# Nanobody replacements against a DUF732 domain-containing protein

Target, a DUF732 domain-containing protein: MAGAVACSPAPADEPILPREKVDQKAWQTDFERTYPDGTFSFERIYKLIADTCDDSDDELNMQVAIAHDNGTMDNLDGLRMGMRYVCPTRVDRIDAAVKSVNSR

Starting nanobody binder, numbered sequentially: QVKLQESGGGLVQPGESLTLSCAVSVRNFDDIAFGWYRQAPGKQREMVASINFFGVTKYLDSVKGRFTVSRDNTKNTVKLQMNSLKPEDTAIYYCNAESLRGRDAGNYWGQGTQVTVSS

The two are predicted to dock like this:
């Protein structure tokens, strides 16, 4: 993805899956197993994850740095889970940001 | 821009309950993680409870089972129900918002509300 704000839906290899292509049932099952006290709302959570999937590397690094400074890195686990369902080819980008922030 | 205003603090007896409320002014409330922190005189600020954008909660061990954090995404409020209060719960309680995204990314704090549990 270039740094420009150019949104082009990709056909077969879409980096960010549209709502209708996301496996909602699998995501909900994984979510409820991992967070039994949480609330799964596909309508709300999809938007959050799709936006995260579309972030630049600098934006991801900032998000991870904020969580690191607050001691809330576990909040990123829910984003990572959602990215596996919405943008599976981009999950390594958040993992890279976490590794970068954790290094000294 | 994120604005937080706490309310509901006060003076209570041990064993009593209080409900703290945090009114949040923000465009993207649903995407924000919230926390309640407290600071007693001469001590460092510590996280008491948190609730993330999925509704998943975490608690300081010493308040677990007594305190409950919740969020109302339709009213843009975050609440901390504090039951079975003890003198060691005496502190200023702060609402915190962690926004990871967009123009409002950052860490935001309210002014705090005093909770005093008489000994």
């Amino acid at each position: 993805m270039a740094g420009a704000v150019a949104c082009s839906p990709a056909p077969a290899d879409e980096p960010i899956l549209p709502r209708e292509k996301v496996d909602q049932k699998a995501w909900q099952t994984d979510f409820e197993r991992t967070y039994p006290d949480g609330t799964f709302s596909f309508e709300r959570i999809y938007k959050l994850i799709a936006d995260t999937c579309d972030d630049s590397d600098d934006e991801l690094n900032m998000q991870v740095a904020i969580a690191h400074d607050n001691g809330t890195m576990d909040n990123l686990d829910g984003l990572r889970m959602g990215m596996r369902y919405v943008c599976p080819t981009r999950v390594d980008r958040i993992d890279a940001a976490v590794k970068s922030v954790n290094s000294r | 821009q994120v604005k937080l205003q706490e309310s509901g603090g006060g003076l209570v007896q041990p064993g009593e309950s209080l409900t703290l409320s945090c009114a949040v002014s923000v465009r993207n409330f649903d995407d924000i993680a919230f926390g309640w922190y407290r600071q007693a005189p001469g001590k460092q600020r510590e996280m008491v409870a948190s609730i993330n954008f999925f509704g998943v909660t975490k608690y300081l061990d010493s308040v677990k089972g007594r305190f409950t954090v919740s969020r109302d995404n339709t009213k843009n409020t975050v609440k901390l129900q504090m039951n079975s209060l003890k003198p060691e719960d005496t502190a200023i309680y702060y609402c915190n918002a962690e926004s990871l995204r967009g123009r409002d990314a950052g860490n935001y704090w309210g002014q705090g509300t005093q909770v005093t549990v008489s000994s």

All structures and outcomes here are computed predictions, untested by experiment.

## Trial 1

Are R101L and N107L predicted to improve binding?

Result: No, they make it worse.

In the binder's CDR3, Arg101 forms a salt bridge with target Asp55 and a hydrogen bond to target Asp51's backbone; leucine instead touches target Leu48. Binder position 107 trades its hydrogen bond to target Asn70 for nonpolar contact. These polar losses may outweigh new hydrogen bonds elsewhere. The starting design remains the template, the best design so far.

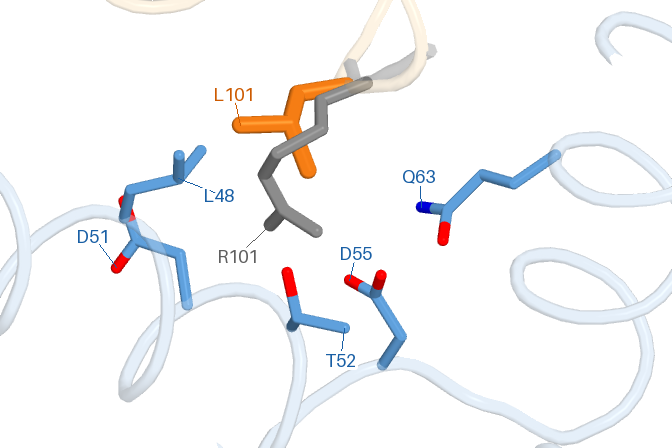
R101L near target Leu48, Asp51 and Asp55, with the old side chain gray, the new one orange and target residues blue. Dashes in these pictures mark polar contacts in a single prediction; the description keeps to bonds found in a majority of the models.

## Trial 2

Does F53M reduce predicted affinity?

Result: No, affinity seems to increase greatly.

Methionine keeps this CDR2 position's backbone hydrogen bond to target Arg44 but gives up the ring's contacts with target Leu48, Asn75 and Leu79. Binder Thr57 gains a backbone hydrogen bond to target Asp37. A slimmer, flexible hydrophobic chain may let the loop settle better. F53M enters the template.

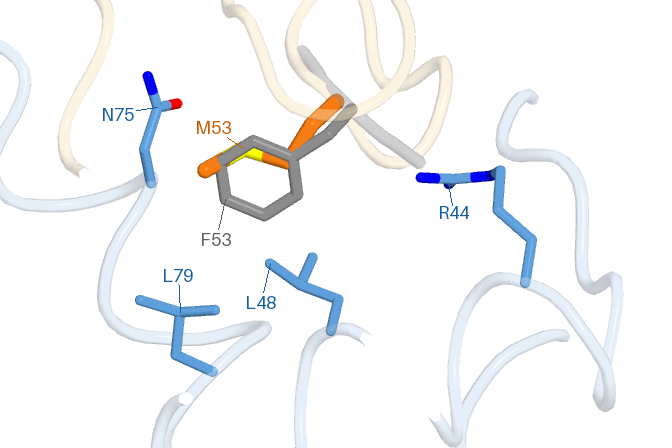
F53M near target Arg44, Leu48, Asn75 and Leu79.

## Trial 3

Do G55L and R101G raise, lower or preserve modelled binding?

Result: They lower it.

In CDR2, leucine rests against target Thr39, which glycine only brushed, and binder Thr57 loses its hydrogen bonds to target Asp37. In CDR3, removing arginine ends the salt bridge with target Asp55. Either replacement could be responsible, and neither is kept.

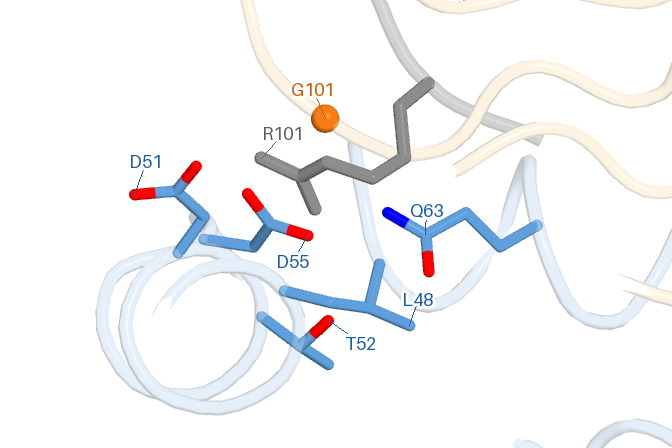
R101G near target Asp51, Asp55 and Gln63.

## Trial 4

Do N52I and A105T improve predicted binding?

Result: No, they make it much worse.

The binder's CDR2 Asn52 hydrogen-bonds to target Asn75, which isoleucine's side chain cannot do. In CDR3, position 105 goes from grazing target Ile66 to contacting target Met62. Binder Thr57 also loses its bonds to target Asp37. Disrupted CDR2 hydrogen bonding is a plausible cause, though neither replacement is tested alone. The template stands.

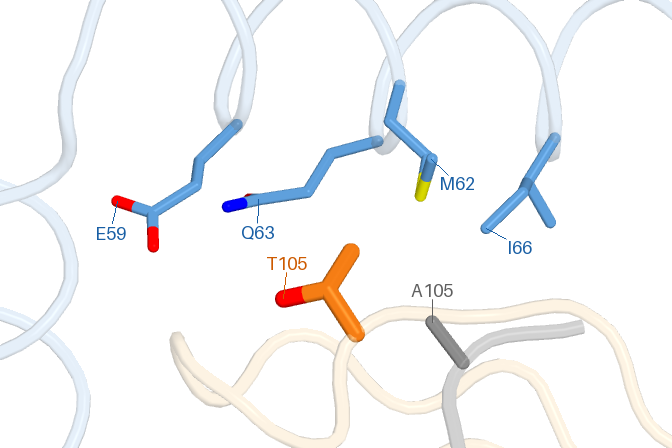
A105T near target Met62 and Ile66.

## Trial 5

Do N28D and I32W reduce computed affinity?

Result: No, affinity seems to increase.

Neither CDR1 position makes steady contact with the target, before or after. Nearby, however, binder Asp31 gains a salt bridge with target Arg44, suggesting an indirect effect on loop shape. Both replacements join the template, their separate contributions unknown.

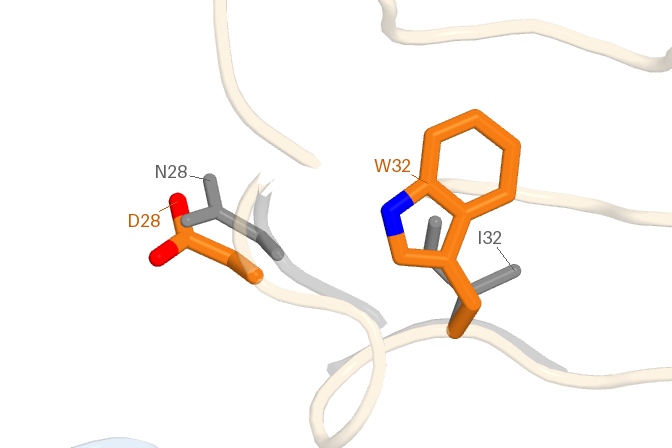
N28D and I32W, with no target residue close enough to draw.

## Trial 6

Are F54Y and V56Y expected to raise, lower or preserve binding?

Result: They lower it.

The binder's CDR2 Phe54 nestles among target Phe31, Ile45, Leu48, Gly78 and Leu79. Tyrosine reaches target Tyr35 but loses both leucines, and its hydroxyl may suit this nonpolar pocket poorly. Binder position 56 keeps target Tyr35 and adds Pro36, though its extra bulk could also matter. Both replacements are dropped.

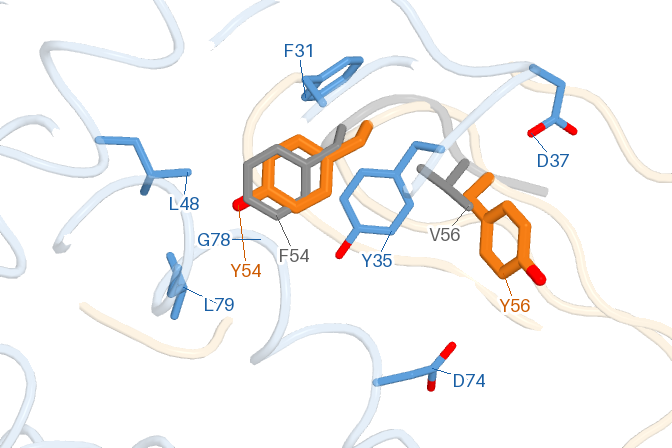
F54Y and V56Y near target Phe31, Tyr35, Leu48 and Leu79.

## Trial 7

Does D30E improve modelled binding?

Result: No, it is roughly neutral.

Either acid at this CDR1 position lies against target Arg44 and hydrogen-bonds to it through the binder's backbone, so the longer side chain apparently adds little. The template keeps Asp30.

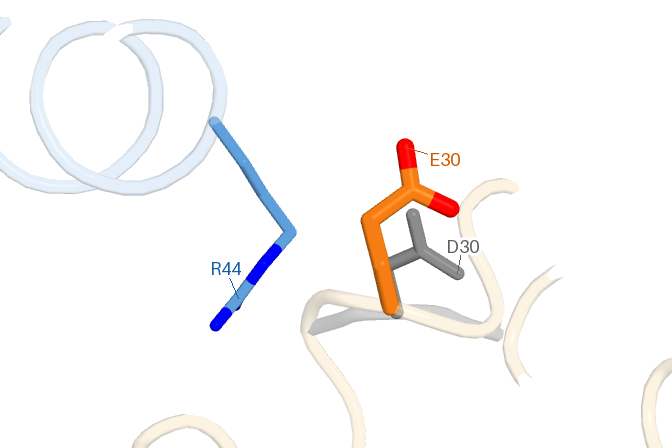
D30E beside target Arg44.

## Trial 8

Do K58Y and G106M reduce predicted affinity?

Result: Yes, affinity seems to decrease.

In the binder's CDR2, Lys58 forms a salt bridge with target Asp74; uncharged tyrosine merely leans against it. CDR3 position 106 only skims target Ile66 either way. Binder Asp31 also loses its bridge to target Arg44, so weaker charge pairing may explain the pair's result. Neither is kept.

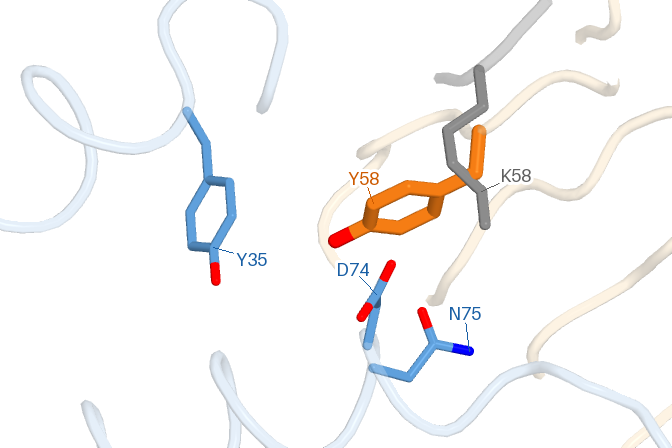
K58Y near target Tyr35, Asp74 and Asn75.

## Trial 9

Does R101Y raise, lower or preserve computed binding?

Result: It lowers it.

Tyrosine retains this CDR3 position's hydrogen bond to target Thr52 and touches target Leu48 and Gln63, but loses contact with target Asp51 and the salt bridge to Asp55. This acidic patch probably prefers a positive partner. The template keeps Arg101.

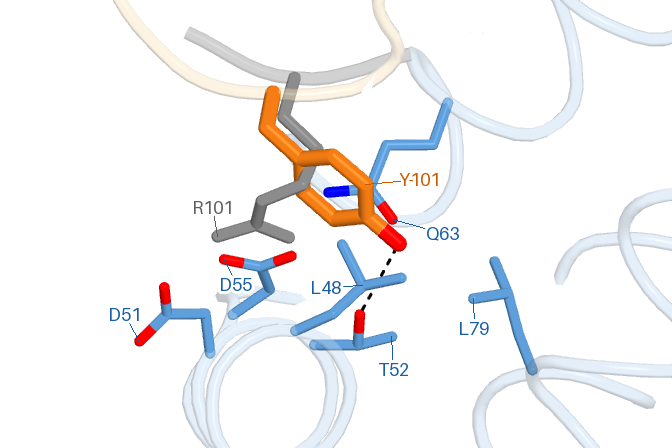
R101Y near target Leu48, Asp51, Thr52 and Asp55.

## Trial 10

Are D30E and E98T predicted to improve binding?

Result: No, they make it worse.

CDR1 position 30 keeps its contacts with target Arg44. In CDR3, binder Glu98 hydrogen-bonds to target Asn70 and Thr72, whereas the shorter threonine misses Thr72. Binder Thr57 also loses its bonds to target Asp37. Since D30E alone is neutral, E98T is the likelier cause. The template is unchanged.

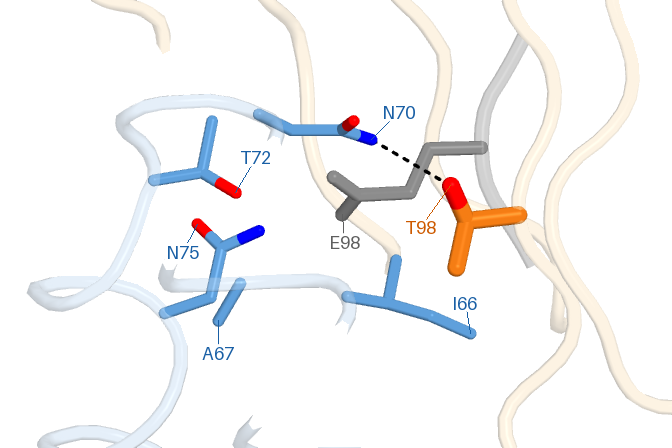
E98T near target Ile66, Asn70 and Thr72.

## Trial 11

Do F54N and R101L reduce modelled affinity?

Result: Yes, affinity seems to fall sharply.

The binder can no longer be placed reliably on the target, so its new contacts are unknown. The pair removes both the CDR2 ring that fills the nonpolar pocket and the CDR3 charge that meets target Asp55, perhaps releasing two anchors at once. Neither replacement is kept.

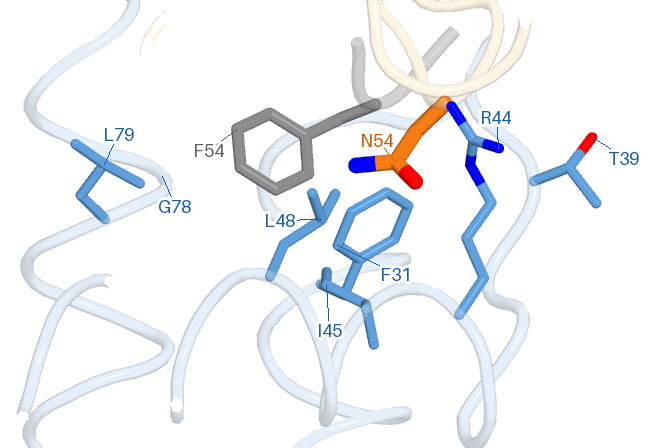
F54N with target Phe31, Ile45, Leu48 and Leu79.

## Trial 12

Does M53E raise, lower or preserve predicted binding?

Result: It lowers it.

The backbone hydrogen bond from this CDR2 position to target Arg44 persists, so the contacts do not explain the decline. Placing a charge near target Leu48 and Leu79 may be costly. The template keeps Met53.

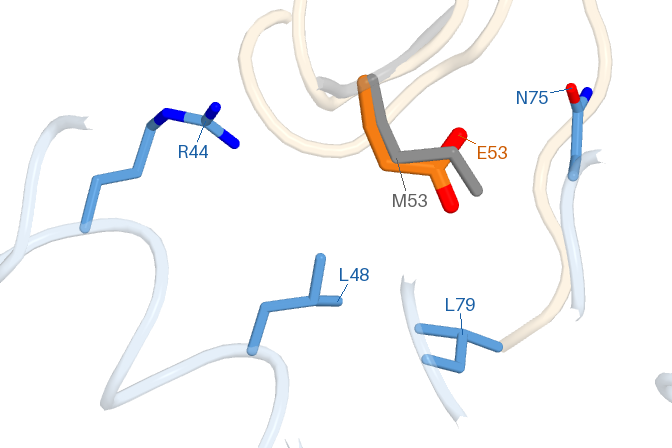
M53E near target Arg44, Leu48 and Leu79.

## Trial 13

Does D30W improve computed binding?

Result: No, it stays about the same.

Tryptophan preserves this CDR1 position's contact and backbone hydrogen bond with target Arg44, although binder Asp31 leaves target Leu48. As with D30E, side-chain identity seems to matter little here. The template keeps Asp30.

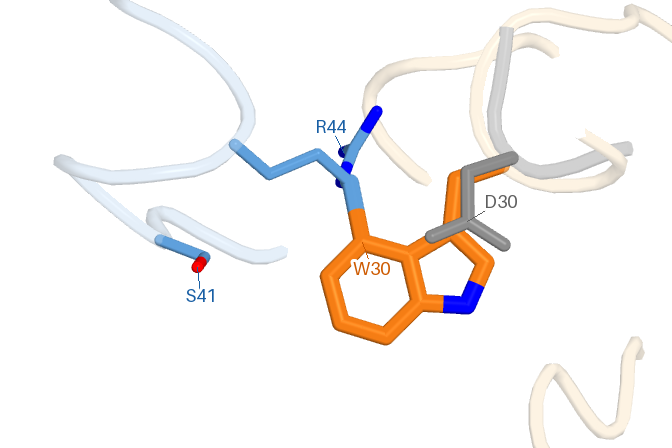
D30W near target Ser41 and Arg44.

## Trial 14

Do F54L and N107Y reduce predicted affinity?

Result: No, affinity seems steady.

In CDR2, binder Leu54 retains only Ile45 and Gly78 of the target pocket, and its backbone bond switches from target Thr39 to Arg44. Binder Met53 and Val56 take up the vacated pocket contacts, while Asp30 and Asp31 lose their bonds to target Arg44. In CDR3, tyrosine stays against target Asn70 and adds a hydrogen bond to target Asp69. Gains and losses may cancel. The template stands.

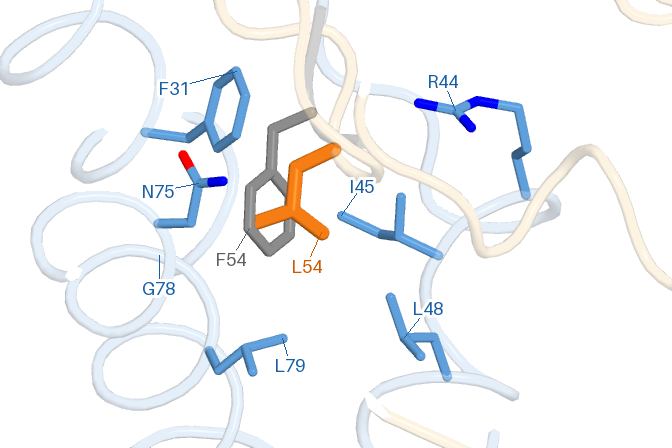
F54L near target Phe31, Arg44, Ile45 and Gly78.

## Trial 15

Do E98Q and L100R raise, lower or preserve modelled binding?

Result: They preserve it.

In the binder's CDR3, Gln98 keeps the hydrogen bond to target Thr72 but loses that to Asn70. Binder Arg100 exchanges leucine's contacts with target Ile66 and Ala67 for hydrogen bonds to target Thr52 and Gln63 and a salt bridge with Asp55. The new polar links may only repay the losses. Neither replacement is adopted.

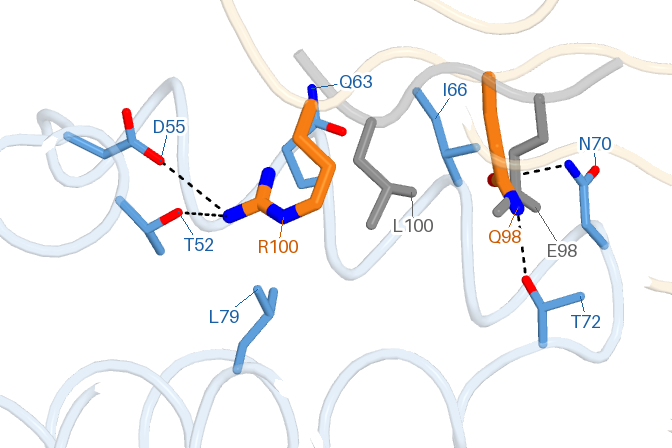
E98Q and L100R near target Asp55, Gln63, Asn70 and Thr72.

## Trial 16

Are A33S and S99L predicted to improve binding?

Result: Yes.

Before and after, CDR1 position 33 only brushes target Asn75, and CDR3 position 99 only brushes target Ile66. Elsewhere, binder Tyr37 and Lys58 gain hydrogen bonds to the target backbone at Asn70 and Gly71, respectively. Binder Met53 reaches target Leu79, while binder Phe54 loses target Leu48 and Leu79. The pair may subtly reseat the binder, and both enter the template.

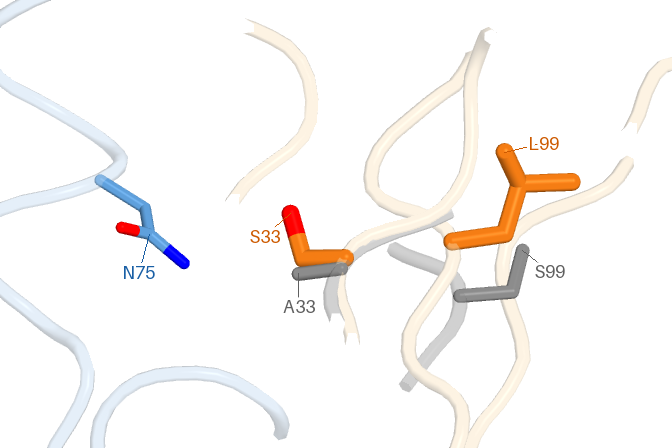
A33S and S99L with target Asn75.

## Trial 17

Do S33F and F54Y reduce computed affinity?

Result: Yes, affinity seems to decrease.

The new CDR1 ring presses against target Asn75, and binder Asn52 loses its hydrogen bond there, suggesting crowding. In CDR2, tyrosine adds contact with target Tyr35 but again brings a hydroxyl to the nonpolar pocket. Either could hurt, and both are dropped.

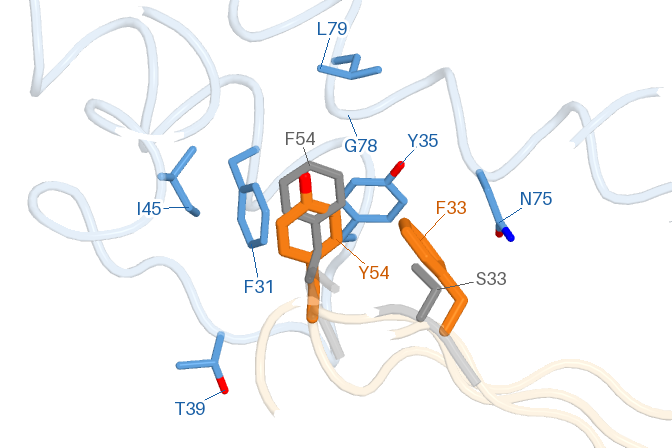
S33F and F54Y near target Phe31, Tyr35 and Asn75.

## Trial 18

Does G55L raise, lower or preserve predicted binding?

Result: It lowers it.

Glycine in CDR2 scarcely meets target Asp37 and Gly38, whereas leucine contacts target Thr39. Other binder residues regain target Leu48, but binder Asp31 loses its salt bridge to target Arg44, and binder Asn96 its hydrogen bond to target Asn70. The loop may need glycine's small size or flexibility, consistent with trial 3. The template keeps Gly55.

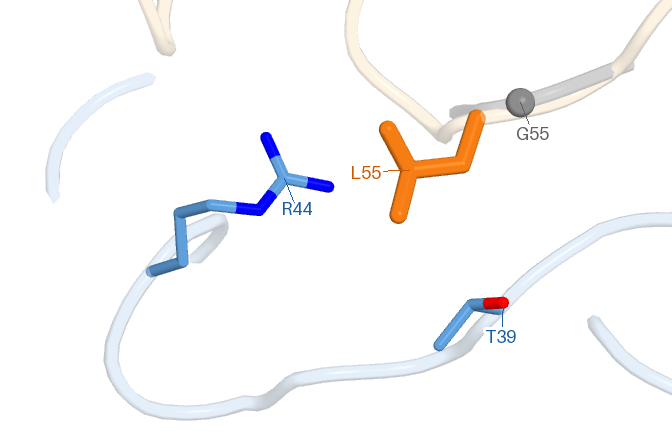
G55L near target Thr39 and Arg44.

## What this target wants from a binder

The best design carries N28D, I32W, A33S, F53M and S99L. It is predicted to bind far better than the start, with a confidently modelled interface.

Final sequence: QVKLQESGGGLVQPGESLTLSCAVSVRDFDDWSFGWYRQAPGKQREMVASINMFGVTKYLDSVKGRFTVSRDNTKNTVKLQMNSLKPEDTAIYYCNAELLRGRDAGNYWGQGTQVTVSS

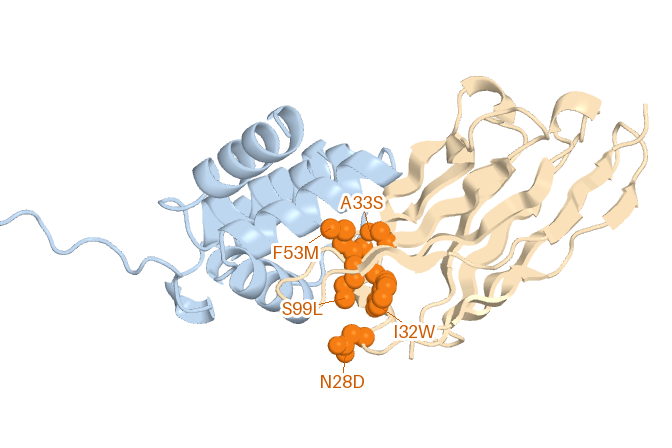
The final complex, with the target pale blue, the binder pale orange and side chains that differ from the start as orange spheres.

In the binder's CDR2, the predictions favor flexible, nonpolar methionine at 53, phenylalanine at 54 against target Phe31, Ile45 and Gly78, and glycine at 55. Leucine at 54 is tolerated alongside N107Y. Around this core, binder Asn52, Thr57 and Lys58 supply polar partners for target Asn75, Asp37 and Asp74, respectively.

In CDR3, they favor a long polar side chain at 98 that reaches target Thr72, with binder Leu100 against target Gln63 and Ile66. Arginine is preferred at 101, although its salt bridge is absent from the final model. In CDR1, position 30 is permissive, while binder Asp31 pairs with target Arg44. Replacements with little direct contact can also help.

The predictions discourage an acid at binder position 53, leucine at 55 and losing arginine at 101. Less certainly, because the evidence comes from paired replacements, they discourage polar groups at 54, a large ring at 33 and removing the polar contacts at 52 or 58.